Interviewer: The target is a bacterial DUF2237 domain-containing protein. Its site consists mostly of loops and helices, and the binder is an antibody Fv, numbered sequentially along each chain.

Target: MIKNILGTELLACSYDPMTGAFRDGFCKYSDLDPGLHIVAAKVTEGFLEWNKARGNDLVSPKPQWSFPGLKPGDWWCICMGVWLKSKEAGHPLHLRLESCNEKMLEYVSLETLKAWEYKE

Starting Fv: VH: EVQLLESGGGVVQPGGSLRLSCAASGFTIRLSAMNWVRQAPGRGLEWVSAIIPSKDNTYYADSVKGRFTISRDNSKNTLYLQMNSLRAEDTAVYYCAKNSESGLGFDRDNRFSYWGQGTLVTVSS VL: DIVMTQSPLSLPVTPGEPASISCRSSQSLLPLPPFNLLDWYLQKPGQSPQLLIYLASNRASGVPDRFSGSGSGTDFTLKISRVEAEDVGVYYCMQSGQFPFTFGQGTRLEIK

Folding the sequences together gives this model.
Amino acid sequence: MIKNILGTELLACSYDPMTGAFRDGFCKYSDLDPGLHIVAAKVTEGFLEWNKARGNDLVSPKPQWSFPGLKPGDWWCICMGVWLKSKEAGHPLHLRLESCNEKMLEYVSLETLKAWEYKE
Amino acid sequence: EVQLLESGGGVVQPGGSLRLSCAASGFTIRLSAMNWVRQAPGRGLEWVSAIIPSKDNTYYADSVKGRFTISRDNSKNTLYLQMNSLRAEDTAVYYCAKNSESGLGFDRDNRFSYWGQGTLVTVSS
Amino acid sequence: DIVMTQSPLSLPVTPGEPASISCRSSQSLLPLPPFNLLDWYLQKPGQSPQLLIYLASNRASGVPDRFSGSGSGTDFTLKISRVEAEDVGVYYCMQSGQFPFTFGQGTRLEIK
Repeated sequence: MIKNILGTELLACSYDPMTGAFRDGFCKYSDLDPGLHIVAAKVTEGFLEWNKARGNDLVSPKPQWSFPGLKPGDWWCICMGVWLKSKEAGHPLHLRLESCNEKMLEYVSLETLKAWEYKE
Repeated sequence: EVQLLESGGGVVQPGGSLRLSCAASGFTIRLSAMNWVRQAPGRGLEWVSAIIPSKDNTYYADSVKGRFTISRDNSKNTLYLQMNSLRAEDTAVYYCAKNSESGLGFDRDNRFSYWGQGTLVTVSS
Repeated sequence: DIVMTQSPLSLPVTPGEPASISCRSSQSLLPLPPFNLLDWYLQKPGQSPQLLIYLASNRASGVPDRFSGSGSGTDFTLKISRVEAEDVGVYYCMQSGQFPFTFGQGTRLEIK
């Protein structure tokens, strides 16, 4: 059983857009995924614009990577380092905690991660 | 800008040891996959070792397993390769390499976008 | 281990003419389609390797459009539409689909 940061079963982050390093909807960990796409986060316009300005265009589709392009409000398995950098830069993203991979706890405390829970 | 600077190469006898360093700037080594690649004189490239961000998991080519240890010091932003029980066939220029800017949520590639200039290790009696 | 086999190993070319380099893997490089985890590097004389092509067909930043990559699964090709003197060096393919990562033997491109 793959666990989330709460110690329960990892839930799907999103099937639409179909996310995850394996494009199966889950923020799974793999040693062959050096980006650590383990953070289930809701993207915002500010985050997307900030990334585009730094040369990381997350808006345009990239079919060669099965990447549909993201819109504000989409859920996506975000790179651990990108989530940390965007938070530091004033563009934090809220989290779907049950879909956040337990590996995130190697980098950030559970208390901090719970503070960023998305609440509808 | 990303920069990688190798050091620690030199001449050593068979059975000896050396530690190579790769000083990194322009990015945080703690969150990056890092690699060592070597090239014997007049020969092709050979991947040697990788260290992965999650709990510093490590991987090695069979030719160096048990003799070489990759590691990093996150406080110094520096990658290391400890080479023990050196053999003549370990004579090479050793490069450190960084994967592309990671993890835009759309790719899993391990392409080596940044390379140092290399440091020469010569193992001879 | 995945064995990467390049051909030819030596490639003399007249300036202005095309060149083609083959790279074949002993196993498929599509552990998760559509990702061909195959990269091409150029090492110019006296220099460190530099990335040319990633994911089989995408040019790295600053690489001229006369370079193109193609192929899928086990068979990959690097093409140079019109060889220039600055293209001299050794070309390597590399797979990154599984550890250990492995390079082809290299193809030495020379102007004849």

Designer: Every structure and binding outcome here is computed, not measured.

Interviewer: Would heavy-chain Y59L with light-chain L32K+F99S disrupt binding?

Designer: Yes, predicted binding suffers. In the parent sequence, our best design so far, CDR-H2 Tyr59 hydrogen-bonds to target Asp31, and CDR-L3 Phe99 covers target Asp31 and Leu32. Light-chain Leu32 has no stable contact. Losing both rings may matter, but the variant cannot be placed reliably.

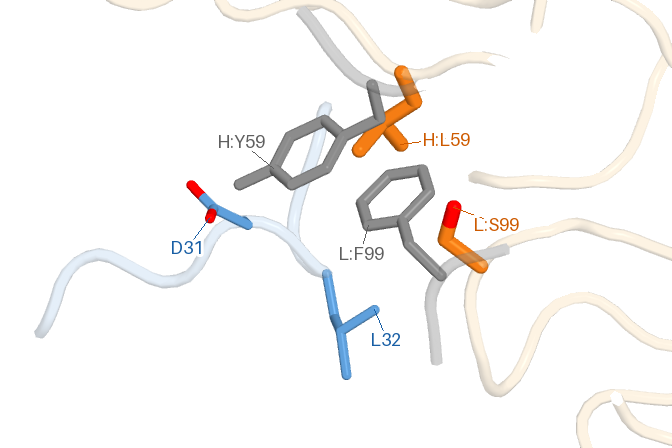
Light-chain F99S and heavy-chain Y59L beside target Asp31 and Leu32, with old side chains gray, new ones orange and target residues blue. In every panel, a dashed line is a polar contact in that particular model; the text counts only contacts that most of the models share.

Interviewer: True or false: heavy-chain E101P+G105S with light-chain F35I changes binding very little.

Designer: False; modelled binding deteriorates. In CDR-H3, proline removes Glu101's salt bridge to target Lys85, and Ser105 lacks glycine's backbone hydrogen bond to target Trp76. CDR-L1 Ile35 still meets target Trp65. No substitution can be blamed individually.

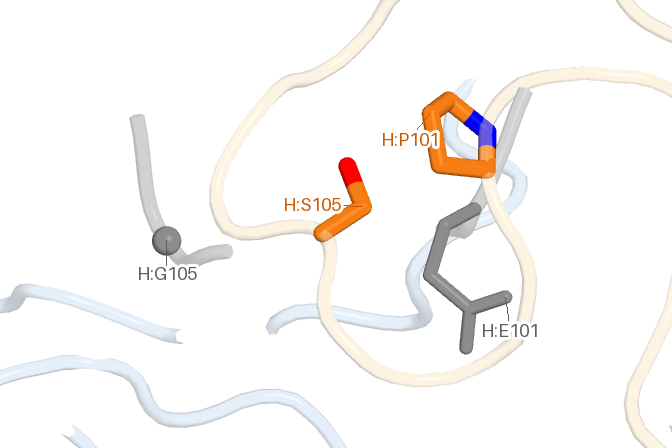
Heavy-chain E101P+G105S, with the old binder overlaid on the new pose.

Interviewer: What's the verdict on heavy-chain G105T+R108Y with light-chain F35Y?

Designer: Unfavorable: weaker predicted binding. Position 105's backbone bond moves from target Trp76 to His37. CDR-H3 Tyr108 keeps target Asp33 but trades Ala21 and Phe22 for Leu32. A new hydrogen bond from Tyr35 to target Trp65's backbone apparently cannot compensate.

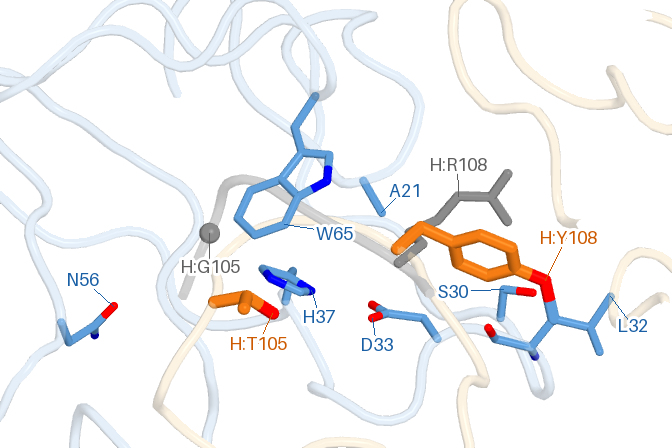
Heavy-chain G105T+R108Y near target Leu32, Asp33, His37 and Trp65.

Interviewer: Would heavy-chain S54M+F106D+D107L disrupt binding?

Designer: Yes, it is predicted to. CDR-H2 Met54 loses serine's hydrogen bonds to target Lys103 and Glu106. CDR-H3 Phe106 nestles among target Leu58, Lys62, Trp65 and Phe67; aspartate keeps only Trp65, while forming a salt bridge with Arg23. Leu107 shifts from target Trp65 to Ala21 and Phe22. A small charged group probably fills the ring's pocket poorly.

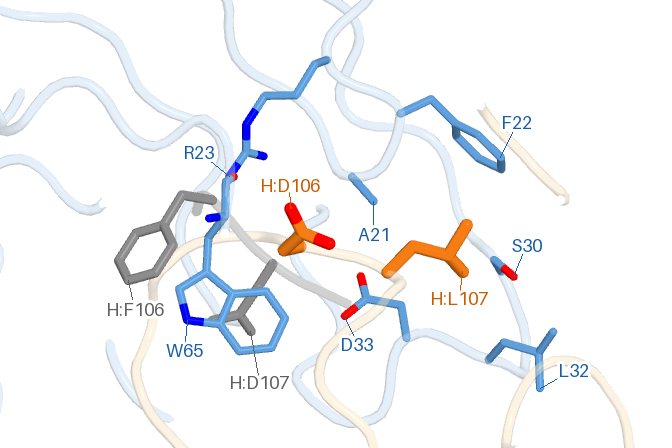
Heavy-chain F106D+D107L overlaid near target Phe22, Arg23 and Trp65.

Interviewer: True or false: heavy-chain I52V changes binding very little.

Designer: False; predicted binding improves, and Val52 enters the parent sequence. This shorter CDR-H2 side chain rests against target Asp31 as isoleucine does, while heavy-chain Lys55 stops packing against target Glu106. The contacts don't explain the gain.

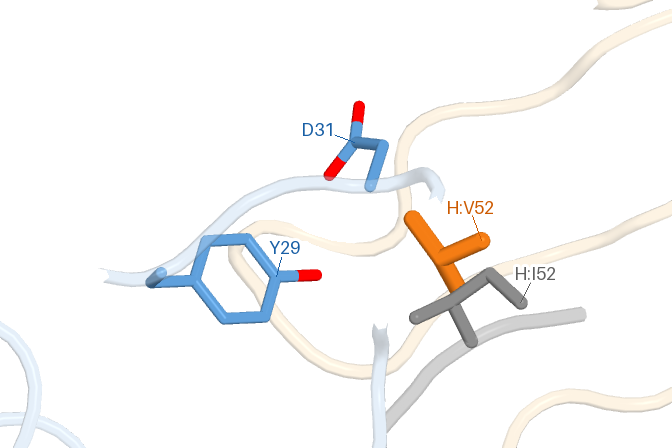
Heavy-chain I52V beside target Tyr29 and Asp31.

Interviewer: What's the verdict on heavy-chain G105S?

Designer: Indifferent: no real predicted change, so glycine stays. The backbone bond switches from target Trp76 to His37, and light-chain framework Tyr54 leaves target Trp65. There seems to be room for a small side chain.

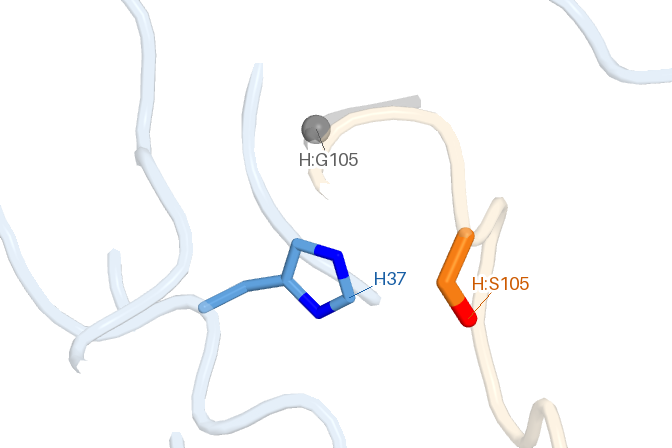
Heavy-chain G105S overlaid beside target His37.

Interviewer: Would heavy-chain A33F+Y59W with light-chain N58A disrupt binding?

Designer: Yes, computed binding weakens. CDR-H1 Phe33 retains target Pro34, Trp59 still hydrogen-bonds to target Asp31, and CDR-L2 Ala58 loses only glancing contact with target Gln64 and Trp65. The extra bulk may fit badly, but the contacts show no clear cause.

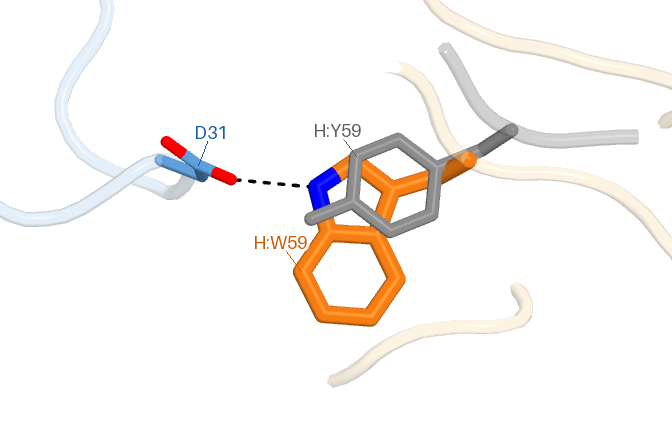
Heavy-chain Y59W beside target Asp31.

Interviewer: True or false: heavy-chain L31Y+P53F+F106H changes binding very little.

Designer: False; predicted binding deteriorates sharply. The smaller, more polar His106 loses target Leu58, Phe67 and the backbone bond to Arg23. CDR-H1 Tyr31 moves from target Tyr107 to Gly81, Leu84 and Lys85. CDR-H2 Phe53 adds target Met80 and Tyr107, but its neighbours lose contacts with target Tyr29, Asp31 and Lys103, suggesting a displaced loop.

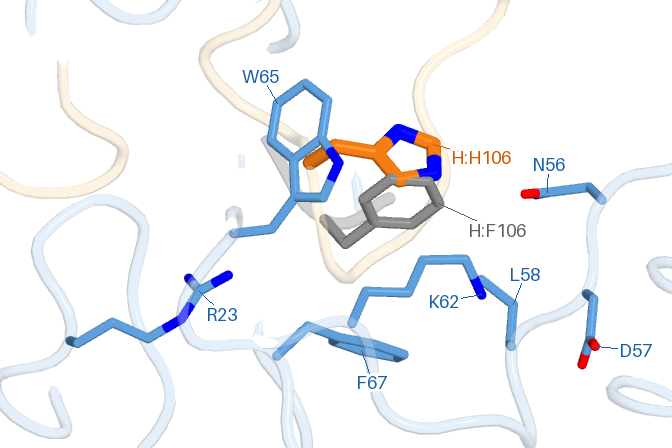
Heavy-chain F106H among target Leu58, Lys62, Trp65 and Phe67.

Interviewer: What's the verdict on heavy-chain R108Y?

Designer: Indifferent: modelled binding holds, and arginine stays. Tyrosine keeps target Phe22 and exchanges Asp33 for Leu32, so a positive charge seems dispensable here.

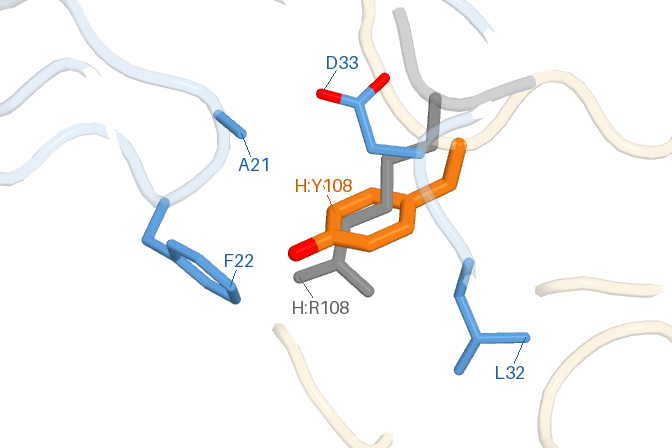
Heavy-chain R108Y near target Phe22, Leu32 and Asp33.

Interviewer: Would heavy-chain G105S+D107T with light-chain L32R disrupt binding?

Designer: No, this step enhances predicted binding, and all three substitutions carry forward. Thr107 leans on target Trp65, replacing aspartate's backbone bond to target His37. Ser105 loses the bond to target Trp76, and CDR-L1 Arg32 only grazes target Phe22, like leucine. Neutral threonine may suit the aromatic surface better, though its effect isn't isolated.

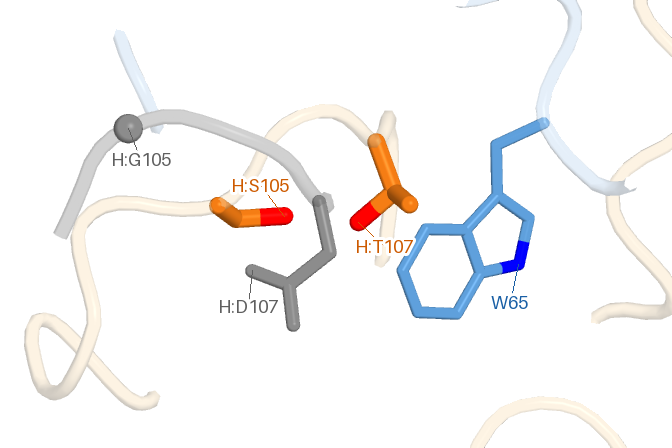
Heavy-chain G105S+D107T overlaid beside target Trp65.

Interviewer: True or false: heavy-chain E101I+T107N+D109N changes binding very little.

Designer: False; computed binding declines. Position 101 has no stable contact before or after, and Asn107 keeps target Trp65. CDR-H3 Asn109 and Gly103 even gain backbone bonds to target Asp33 and Asn56, respectively, leaving the decline unexplained.

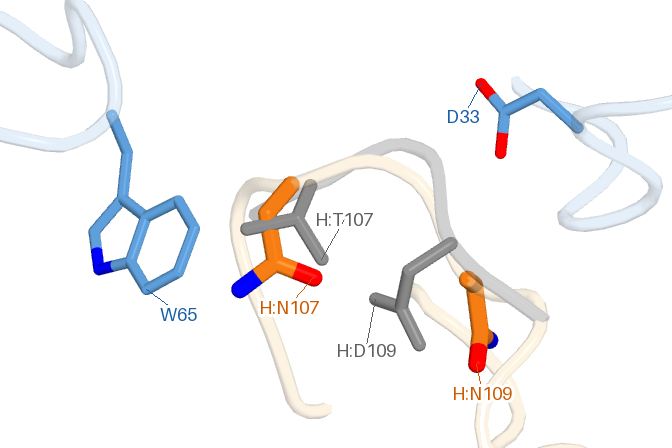
Heavy-chain T107N+D109N near target Asp33 and Trp65.

Interviewer: What's the verdict on heavy-chain Y59S?

Designer: Unfavorable: weaker predicted binding. Both the hydrogen bond and the packing with target Asp31 vanish, and heavy-chain Ser54 stops resting against target Lys103. Serine retains a hydroxyl but probably lacks tyrosine's reach.

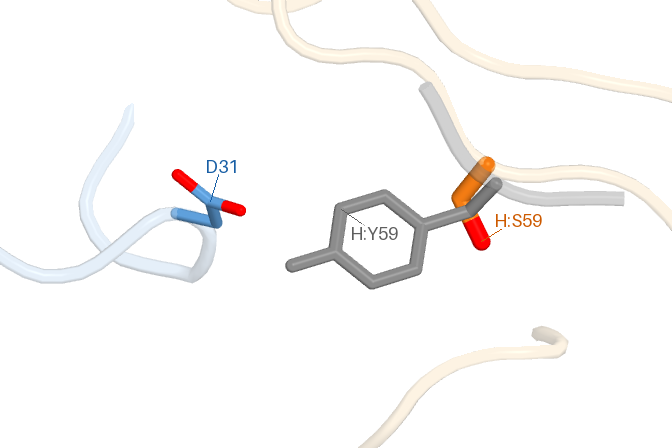
Heavy-chain Y59S beside target Asp31.

Interviewer: Would heavy-chain Y59W with light-chain P33V+L55P disrupt binding?

Designer: Yes, modelled binding weakens. Trp59 keeps target Asp31, and CDR-L2 Pro55 keeps target Trp65. CDR-L1 Pro33 sits against target Phe22 and Arg23, whereas valine merely brushes Ala21 and Phe22. Removing one proline and adding another may also reshape these loops.

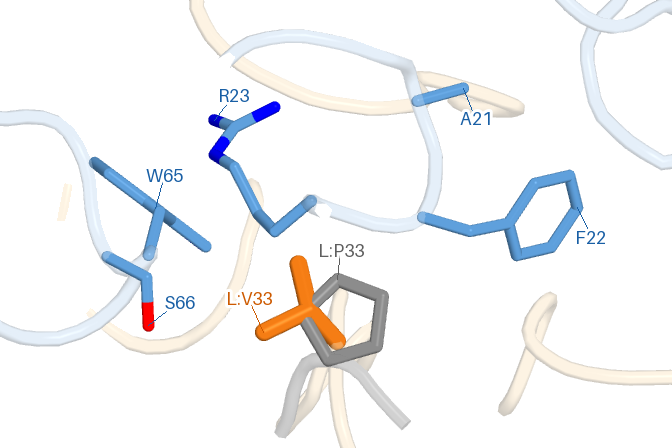
Light-chain P33V near target Ala21, Phe22 and Arg23.

Interviewer: True or false: heavy-chain L104P changes binding very little.

Designer: True, by prediction, so leucine stays. This CDR-H3 proline keeps target Val82 and adds Leu58; either nonpolar side chain seems to suit the patch.

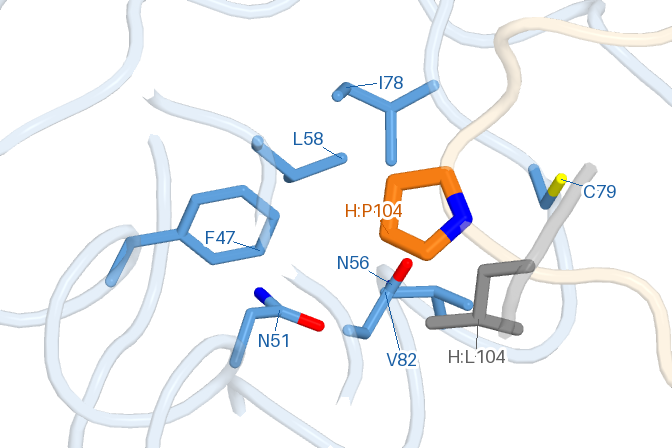
Heavy-chain L104P overlaid near target Leu58 and Val82.

Interviewer: What's the verdict on heavy-chain R30K+R108E+D109N?

Designer: Unfavorable: weaker binding is expected. CDR-H1 Lys30 preserves contacts with target Glu106 and Tyr107, and Asn109 still skims target Pro34. Glu108 leaves target Ala21, Phe22 and Asp33 for Gly35 and His37. Since neutral tyrosine is tolerated there, repulsion from Asp33 is a plausible contributor.

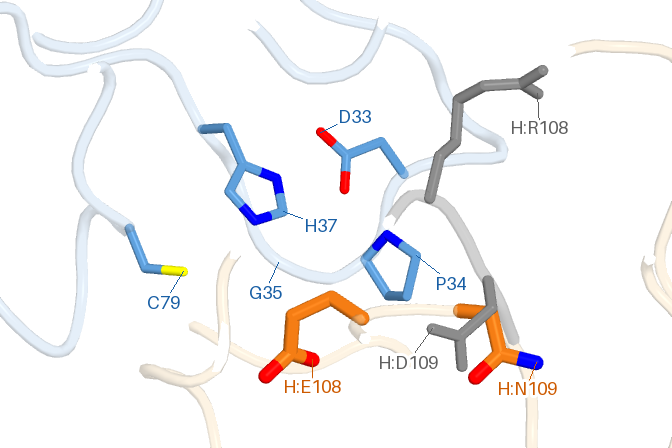
Heavy-chain R108E+D109N overlaid near target Asp33, Gly35 and His37.

Interviewer: Would heavy-chain S102W+L104Y+F106Y disrupt binding?

Designer: No, predicted binding strengthens, and all three join the parent sequence. Where CDR-H3 Ser102 has no stable contact, tryptophan spans target Arg54, Val82 and Lys85. Tyr104 trades target Val82 for a backbone bond to His37, and Tyr106 preserves phenylalanine's contacts. Laying a broad ring over valine and long basic side chains plausibly helps, but the credit belongs to the set.

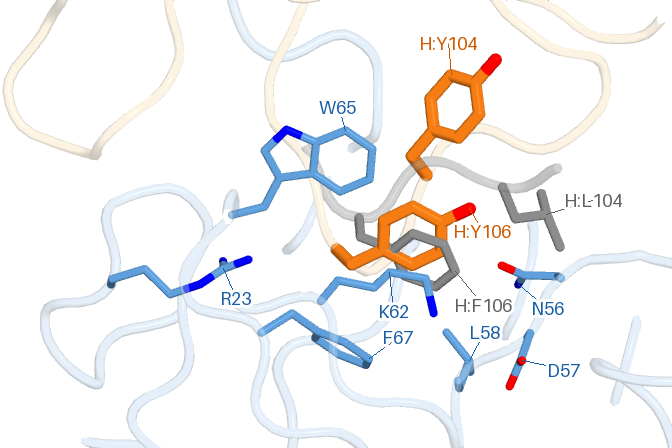
Heavy-chain L104Y+F106Y near target Arg23, Leu58, Trp65 and Phe67.

Interviewer: True or false: heavy-chain Y59G+N110L with light-chain P34D changes binding very little.

Designer: False; predicted binding falls steeply. In the parent sequence, Tyr59 holds target Asp31, CDR-H3 Asn110 bonds to target Leu32's backbone and touches target Pro34, and CDR-L1 Pro34 meets target Trp65. The substitutions remove a ring and an amide and introduce a charge, but without a reliable pose the cause is uncertain.

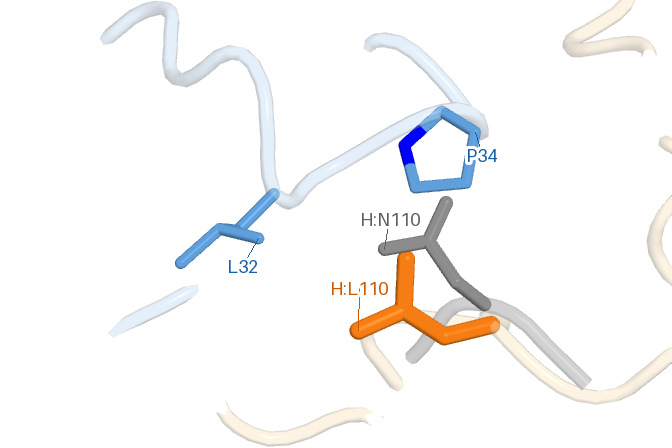
Heavy-chain N110L beside target Leu32 and Pro34.

Interviewer: Which design comes out best?

Designer: The one carrying heavy-chain I52V+S102W+L104Y+G105S+F106Y+D107T and light-chain L32R. Its interface is confidently modelled, and its predicted binding is far better than the starting design's.

Its sequence: VH: EVQLLESGGGVVQPGGSLRLSCAASGFTIRLSAMNWVRQAPGRGLEWVSAIVPSKDNTYYADSVKGRFTISRDNSKNTLYLQMNSLRAEDTAVYYCAKNSEWGYSYTRDNRFSYWGQGTLVTVSS VL: DIVMTQSPLSLPVTPGEPASISCRSSQSLLPRPPFNLLDWYLQKPGQSPQLLIYLASNRASGVPDRFSGSGSGTDFTLKISRVEAEDVGVYYCMQSGQFPFTFGQGTRLEIK

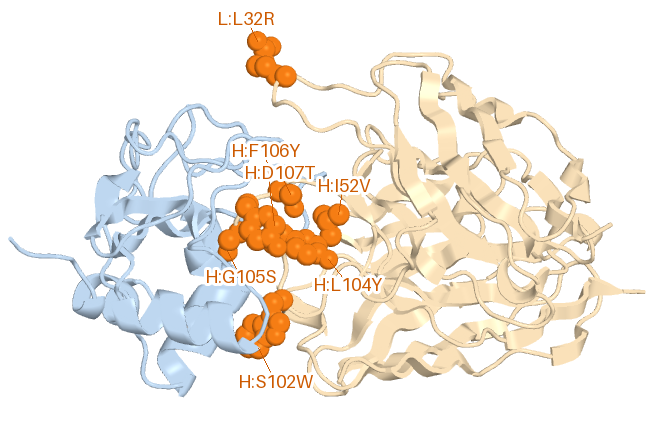
The final complex, with the target pale blue, the binder pale orange and substituted side chains as orange spheres.

Interviewer: What does this target want from a binder?

Designer: In the heavy chain, the predictions favor phenylalanine or tyrosine at 106, among target Leu58, Lys62, Trp65 and Phe67. They favor Tyr59 and compact Val52 against target Asp31, and retain small, polar Ser54 beside target Lys103 and Glu106, with Asn110 bonding to the target backbone. Broad Trp102 and neutral Thr107 are favored within their combinations. In the light chain, Pro34, Phe35, Tyr54 and Leu55 offer largely nonpolar surfaces to target Trp65, while Phe99 covers target Asp31 and Leu32.

Heavy-chain 104, 105 and 108 tolerate some variation. The predictions disfavor shrinking heavy-chain Tyr59. From combined substitutions only, they also argue against aspartate or histidine at heavy-chain 106, glutamate at 108, bulky residues at 33, 53 and 54, and replacing light-chain Pro33 or Pro34.